# Mutations in a minibinder against the anti-Pycsar protein Apyc1

The target is the anti-Pycsar protein Apyc1 from Bacillaceae.

Target sequence: MKIKALGVNGAFTKNYHNNFVFEMGERTLLVDAGTTLRYSLSDAGFKETDITDIIITHLHSDHVGGLEEFAQRCKWIFNHKPNLWVRGKMKAQLEEVIEKGLCTDGLTLNDYFNIYTCETGARNSFNIGNHQIELIDTDNLHSEGMLSMGLKITLENGHNVIYTSDIAKHQLAGFKDAIDERTSVLFHDVSMVENPVHSYIEDVVEHYKDVIAPHRIFAMHYQDETDLVELQQTYGISVVTTDHGYIV

Starting binder sequence: SRFLRELERLLREIRRSGDDAEIVYDGDFDDDDDDADFFRNGPPFAIPVRNRRNLDRVERLVERYRR

Predicted starting complex, target first:
Amino acid sequence: MKIKALGVNGAFTKNYHNNFVFEMGERTLLVDAGTTLRYSLSDAGFKETDITDIIITHLHSDHVGGLEEFAQRCKWIFNHKPNLWVRGKMKAQLEEVIEKGLCTDGLTLNDYFNIYTCETGARNSFNIGNHQIELIDTDNLHSEGMLSMGLKITLENGHNVIYTSDIAKHQLAGFKDAIDERTSVLFHDVSMVENPVHSYIEDVVEHYKDVIAPHRIFAMHYQDETDLVELQQTYGISVVTTDHGYIV
Amino acid sequence: SRFLRELERLLREIRRSGDDAEIVYDGDFDDDDDDADFFRNGPPFAIPVRNRRNLDRVERLVERYRR
Repeated sequence: MKIKALGVNGAFTKNYHNNFVFEMGERTLLVDAGTTLRYSLSDAGFKETDITDIIITHLHSDHVGGLEEFAQRCKWIFNHKPNLWVRGKMKAQLEEVIEKGLCTDGLTLNDYFNIYTCETGARNSFNIGNHQIELIDTDNLHSEGMLSMGLKITLENGHNVIYTSDIAKHQLAGFKDAIDERTSVLFHDVSMVENPVHSYIEDVVEHYKDVIAPHRIFAMHYQDETDLVELQQTYGISVVTTDHGYIV
Repeated sequence: SRFLRELERLLREIRRSGDDAEIVYDGDFDDDDDDADFFRNGPPFAIPVRNRRNLDRVERLVERYRR
């Protein structure tokens, strides 16, 4: 699996929003579509037609704000119809965000996407090609009143990656229990400053210390001013950058 | 394993070209393990690579042995 971060920073970044591309054989999964997606996708060397599948982890603008434009460009420029995997609990809210711009001239969301309903939990895991997807419930653990989720992506051989998305109360989520001996990388929300809506670095390192080596924790969704050298040298974790791709 | 020897050779070549290429893993691999046992029973890994051509070279190597 080949992984590329389109952006690694937060909602108010001068750079790009934290949105990832997972190349999974013939399928290419976009996780989140923020307002910077139009530029970040192109700068990472992707076309809209390269994206076969989309998952939106929550409805903040840095995760959903570019999805409508992406759908318009797919349909009207490229005649391309990607799969949209929608958590059933989030479906009505996601439709409300995008339908007013997309569903004009007698069109529906099914004219832009092949829509699949999915659910959180290991028992509700589904496949995108040869890769298994588990959605991990983080409702109210990023921001109070926000429906949200992370992902576990498992290869045929059982190697896996875990992607938290935005989270503050990571100790109450199922990410620690989802880690196993075959987990290659934990992509985790990290703040070097205590924050009500993002995970504090000291709490992240303490929480996961008995289940995964710190250097397999890859910091993402960090502030523009974050000292990446301190994250690596003082805390012993790795960092995600837009300058690298990752083979797992 | 043949995979590990080829991977280490490729990563050394990439580093000589001035790119970043380090394997992230927590295992002792027995160099005598076969390639099938490496992908079945070996520790998980991640390989950060900066240059796109080198990233694709590493991907092709990994996917050739993962089959």

All structures and binding effects described here are predicted by computation, and none has been measured.

Round 1. The binder receives Val24→Leu and Glu59→Leu. Val24, in its first strand, rests against the target's His215 and Phe218, while Glu59, in its third helix, lies on the target's Ile247 and forms a salt bridge with Lys2. The predicted effect on binding is a probable improvement, and both mutations are carried forward. Leu24 keeps the Phe218 contact, and Leu59 still covers Lys2 and Ile247. Added hydrophobic burial may outweigh the lost salt bridge, although neither mutation can be credited alone.

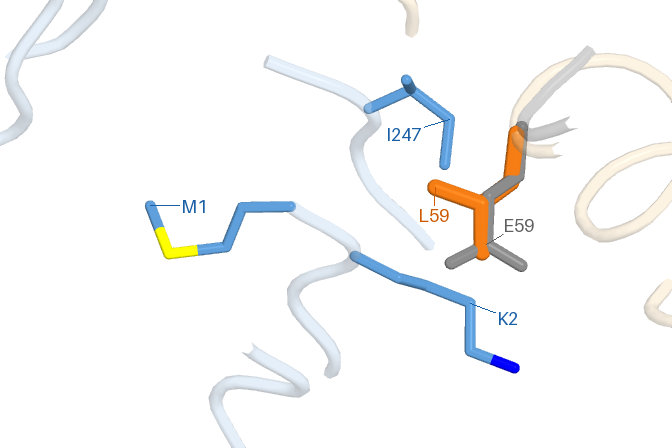
Glu59→Leu beside the target's Met1, Lys2 and Ile247, with the old side chain gray, the new one orange and target residues blue. In every panel, a dashed line is a polar contact in that particular model; only those that persist from model to model count as bonds in the text.

Round 2. The mutations are Phe45→Pro and Arg52→Lys. The loop residue Phe45 contacts the target's His159 and Val248 and makes a backbone hydrogen bond to Ser184, while Arg52, in the third helix, hydrogen-bonds to the target backbone at Asp43 and Ala44. The pair is expected to weaken the complex greatly and is discarded. Both replacements only graze the target. Proline has neither an aromatic ring nor a backbone NH, which plausibly explains part of the loss.

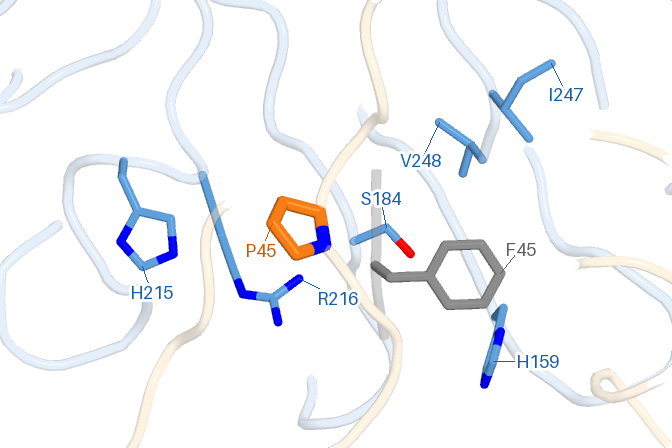
Phe45→Pro with the target's His159, Ser184, Ile247 and Val248.

Round 3. Arg50→Gln alters a loop residue that lies against the target's His244 and forms a salt bridge with Asp243. Arg66→Ile alters one near the binder's C-terminus that touches the target's Leu155 and hydrogen-bonds to the Val248 backbone. Binding is expected to decrease relative to the best design so far, so neither is kept. Gln50 retains only His244, and Ile66 makes no lasting contact, suggesting that arginine's reach and charge matter at one or both sites.

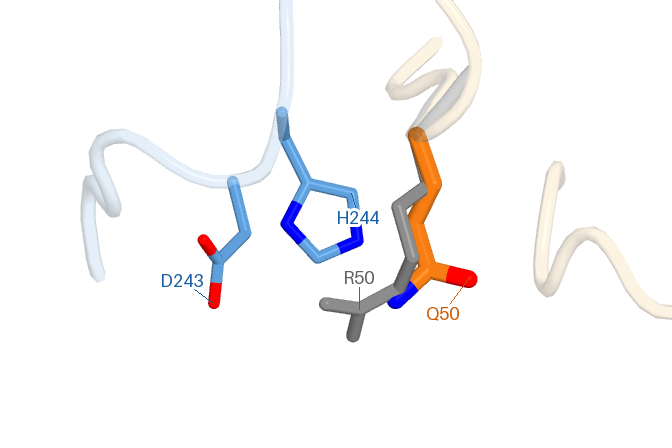
Arg50→Gln with the target's Asp243 and His244.

Round 4. Asp20→Glu lengthens a loop residue that hydrogen-bonds to the target's His244, and Phe45→Tyr adds a hydroxyl to the ring lying on the target's His159 and Val248. Together they roughly preserve predicted binding and are not adopted. Glu20 only brushes His244, but Tyr45 reproduces the contacts of phenylalanine, so either aromatic ring appears to suit this position.

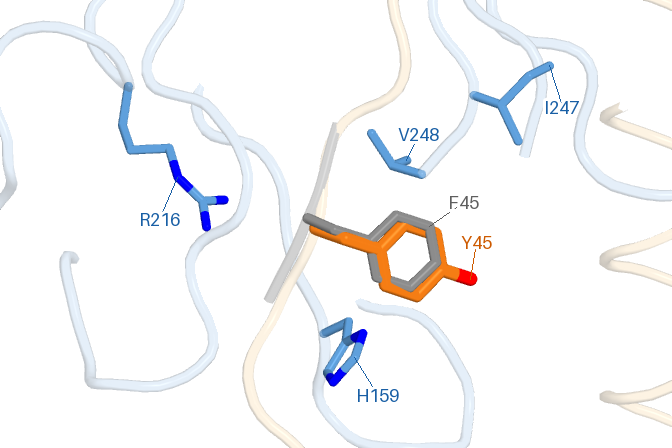
Phe45→Tyr with the target's His159, Ile247 and Val248.

Round 5. Phe39→His and Val49→Leu change residues that bind through their backbones: Phe39, in the second helix, to the target's Asn157, and Val49, in the second strand, to the target's Gly245. Predicted affinity slips, and the pair is dropped. Both hydrogen bonds survive, although the binder's Asp20 loses the target's His244 and its Arg66 shifts from Leu155 to His159. Contacts at the mutated sites do not explain the decline.

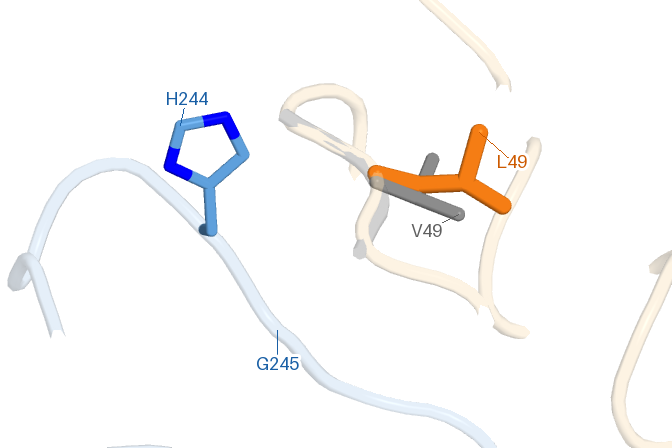
Val49→Leu with the target's His244 and Gly245.

Round 6. Ala46→Gln and Ile47→Val both fall in the second strand. Ala46 lightly touches the target's Val185, Ile247 and Val248, while Ile47 lies against the target's Ile247 and pairs with it backbone to backbone. The predicted result is a probable severe impairment, and neither is retained. The binder cannot be placed reliably, so its new contacts are unknown. A long polar side chain may fit poorly among these hydrophobic residues, or the shorter valine may loosen the packing.

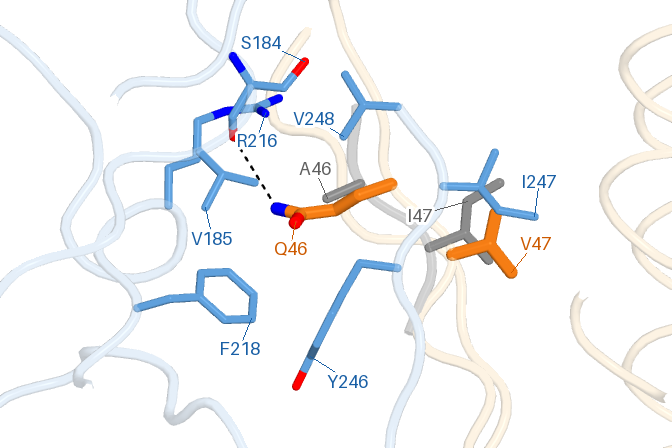
Ala46→Gln and Ile47→Val with the target's Val185, Ile247 and Val248.

Round 7. Pro44→Tyr replaces a loop residue nestled against the target's Glu181 to Ser184. Leu55→Lys replaces a third-helix residue that covers the target's Lys2, Gly245 and Ile247. These mutations are expected to weaken the complex greatly and are set aside. Again no dependable binding arrangement emerges. Tyrosine may be too bulky for the proline's site, and lysine would bring positive charge to a largely nonpolar contact beside Lys2.

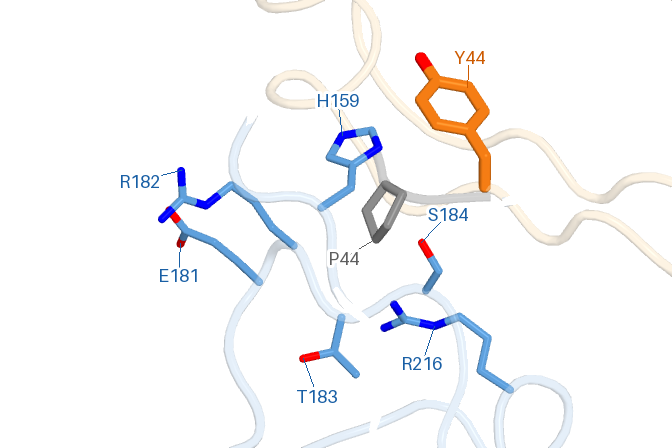
Pro44→Tyr, laid onto the earlier design's pose, with the target's His159 and Glu181 to Ser184.

Round 8. Ala36→Arg changes a second-helix residue with no persistent target contact, and Arg52→Asp reverses the charge of the residue bonded to the target backbone at Asp43 and Ala44. Binding is expected to stay about level with the best design so far, which is retained. Arg36 remains uninvolved, while Asp52 forms a salt bridge with the target's Lys4. One polar interaction seems to substitute for another.

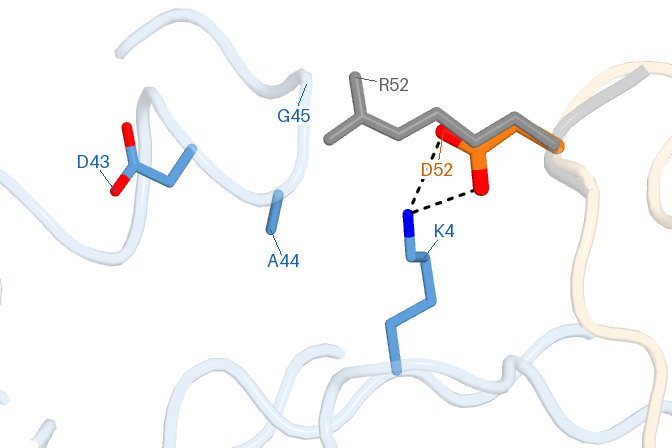
Arg52→Asp with the target's Lys4, Asp43, Ala44 and Gly45.

Round 9. Phe45→Ser removes the ring from the target's His159 and Val248, and Leu59→Asn places a polar group where leucine covers the target's Lys2 and Ile247. These mutations loosen predicted binding and are not kept. Asn59 holds its contacts and adds a hydrogen bond to the target's Met1 backbone, but Ser45 only skims the surface and loses the bond to Ser184. With the proline and tyrosine variants, this suggests that position 45 prefers an aromatic residue.

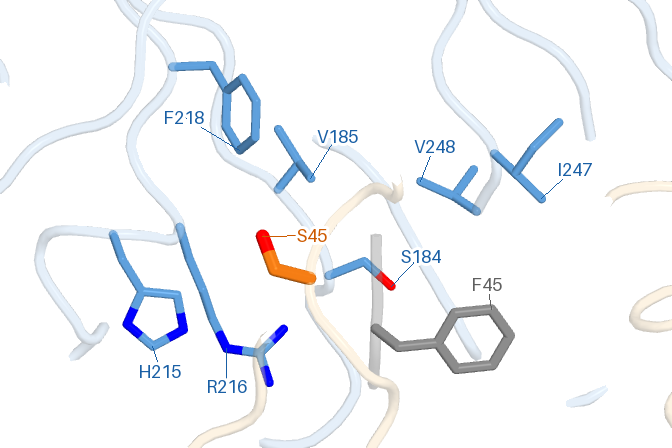
Phe45→Ser with the target's Ser184, Val185, Phe218 and Val248.

Round 10. Ala46→Gln, at the alanine lying close to the target's Val185, Ile247 and Val248, is now paired with Val62→Thr, at a third-helix residue resting on the target's Ile247. Predicted affinity falls steeply, and both are discarded. Gln46 presses against the target's Val185 and Phe218, while the binder's Leu24 loses Phe218 and its Phe45 loses Val248. Thr62 scarcely reaches Ile247. Glutamine may crowd out its neighbors, which would also fit round 6, though it is never tested alone.

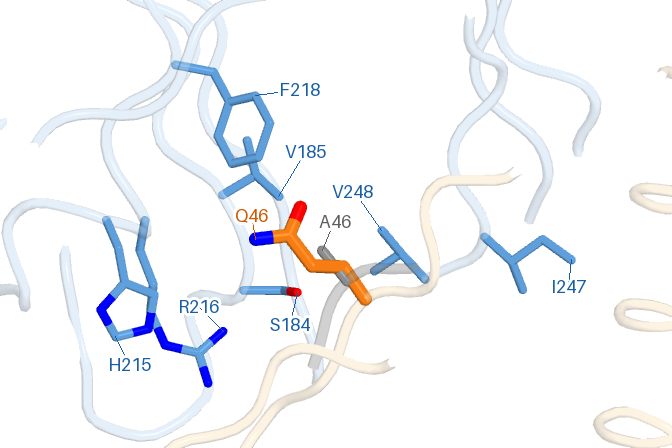
Ala46→Gln with the target's Val185, Phe218, Ile247 and Val248.

Round 11. Asp26→Asn neutralizes a loop residue that hydrogen-bonds to the target's His215 and forms a salt bridge with Arg216. Pro43→Leu changes a loop residue only just touching the target's His159. A severe impairment is the probable, computed result, and the pair is dropped. Asn26 makes no stable contact, Leu43 remains marginal, and the binder's Asp20 and Phe45 lose their hydrogen bonds. The missing charge is a likely cause, although removing proline could also unsettle its loop.

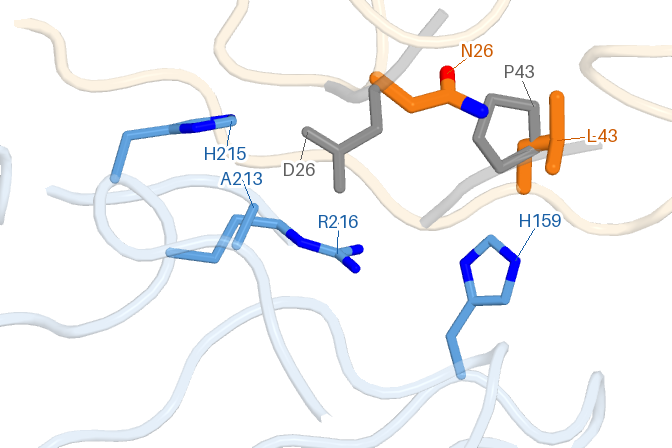
Asp26→Asn and Pro43→Leu with the target's His159, His215 and Arg216.

Round 12. Asp20→Thr changes the residue hydrogen-bonded to the target's His244, and Pro48→Ala changes a second-strand residue resting on the target's Tyr246. The pair is expected to strengthen the complex, and both join the best design so far. Thr20 keeps the hydrogen bond and Ala48 still meets Tyr246, so the contacts do not account for the gain. Alanine restores a backbone NH and may let the strand adopt a more regular shape.

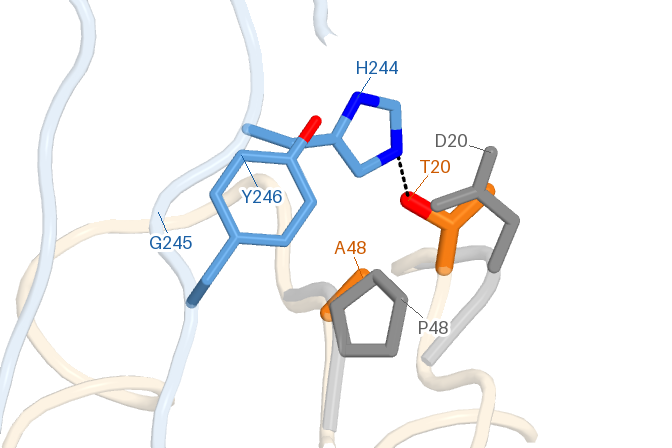
Pro48→Ala and Asp20→Thr with the target's His244, Gly245 and Tyr246.

Round 13. Asp26→Glu lengthens the acid bound to the target's His215 and Arg216, and Ala46→Val enlarges the residue near the target's Val185, Ile247 and Val248. Binding is expected to remain about level with the best design so far, and neither is adopted. Glu26 keeps both polar interactions, and Val46 settles against the target's Ser184, Val185 and Val248. A compact hydrophobic side chain apparently fits here.

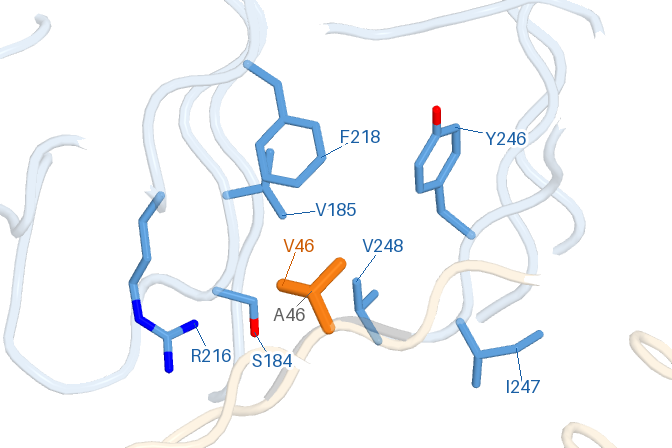
Ala46→Val with the target's Ser184, Val185 and Val248.

Round 14. Glu22→Arg and Arg40→Glu reverse two charges. Glu22, in the first strand, has no regular target contact, and Arg40, in the second helix, makes a backbone hydrogen bond to the target's Arg182. Predicted binding is essentially preserved, and the mutations are not carried forward. Arg22 merely brushes the target's His244, while Glu40 keeps the backbone bond, which probably depends little on the side chain.

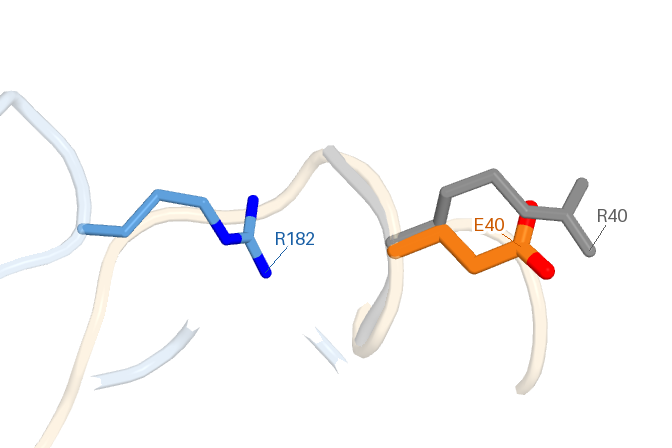
Arg40→Glu with the target's Arg182.

Round 15. Thr20→Asp restores the original residue beside the target's His244, and Asp26→Glu again extends the acid facing the target's His215 and Arg216. Predicted affinity drops sharply, and both are rejected. Asp20 keeps its hydrogen bond. Glu26 keeps the salt bridge but loses its bond to His215, and the binder's Phe39 and Arg40 lose their backbone bonds to the target. The longer acid may shift the binder, or threonine may be the better residue at position 20.

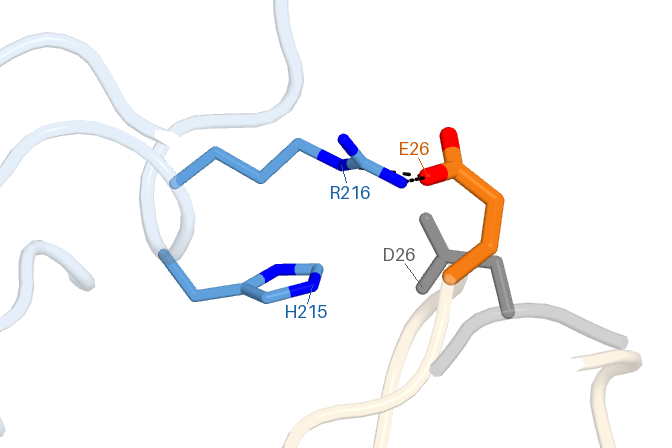
Asp26→Glu with the target's His215 and Arg216.

Round 16. Asp26→Glu, at the contact with the target's His215 and Arg216, is combined with Arg40→Glu, at the backbone bond to the target's Arg182. The prediction is a probable severe impairment, and neither is kept. The salt bridge and the Arg182 bond persist, but Glu26 loses His215, and the binder's Phe39, Phe45 and Val62 lose contact with the target's Asn157, Val248 and Ile247, respectively. Each mutation was tolerated with another partner, so context seems to matter. Val46 may have offset a cost of Glu26 in round 13.

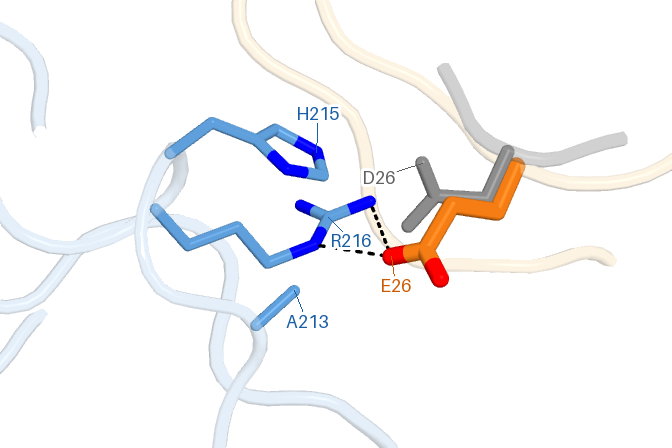
Asp26→Glu with the target's Ala213, His215 and Arg216.

The best design overall comes from round 12 and carries Asp20→Thr, Val24→Leu, Pro48→Ala and Glu59→Leu. It is predicted to bind better than the starting design, and its interface is modelled with confidence.

Final binder sequence: SRFLRELERLLREIRRSGDTAEILYDGDFDDDDDDADFFRNGPPFAIAVRNRRNLDRVLRLVERYRR

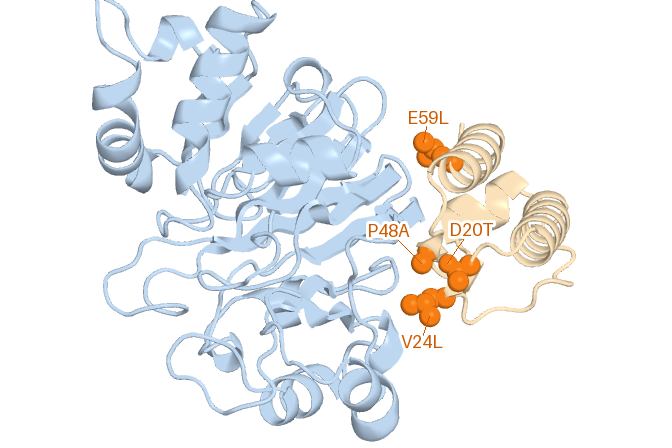
The whole final complex, with the target pale blue, the binder pale orange and the side chains that differ from the start as orange spheres.

Against this target, the predictions favor a binder strand that pairs with the target's C-terminal strand, with Ile47 and Val49 bonded to the backbone of the target's Ile247 and Gly245. Hydrophobic residues at binder positions 55, 58, 59 and 62 cover Ile247, and Leu24 meets the target's Phe218. The favored binder also has proline at 44, an aromatic ring at 45, alanine or valine at 46 and alanine at 48. Its preferred polar contacts are Asp26 with the target's His215 and Arg216, Thr20 with His244, Arg50 near Asp243, and Arg66 with the Val248 backbone. Binder positions 22, 36 and 52 appear more permissive.

Because the mutations come in pairs, individual attributions remain tentative. With that caution, the predictions favor avoiding a nonaromatic residue at binder position 45, bulk at 44, glutamine at 46, and polar or charged residues over the target's Ile247. They also weigh against neutralizing the binder's Asp26 and, less consistently, against lengthening it.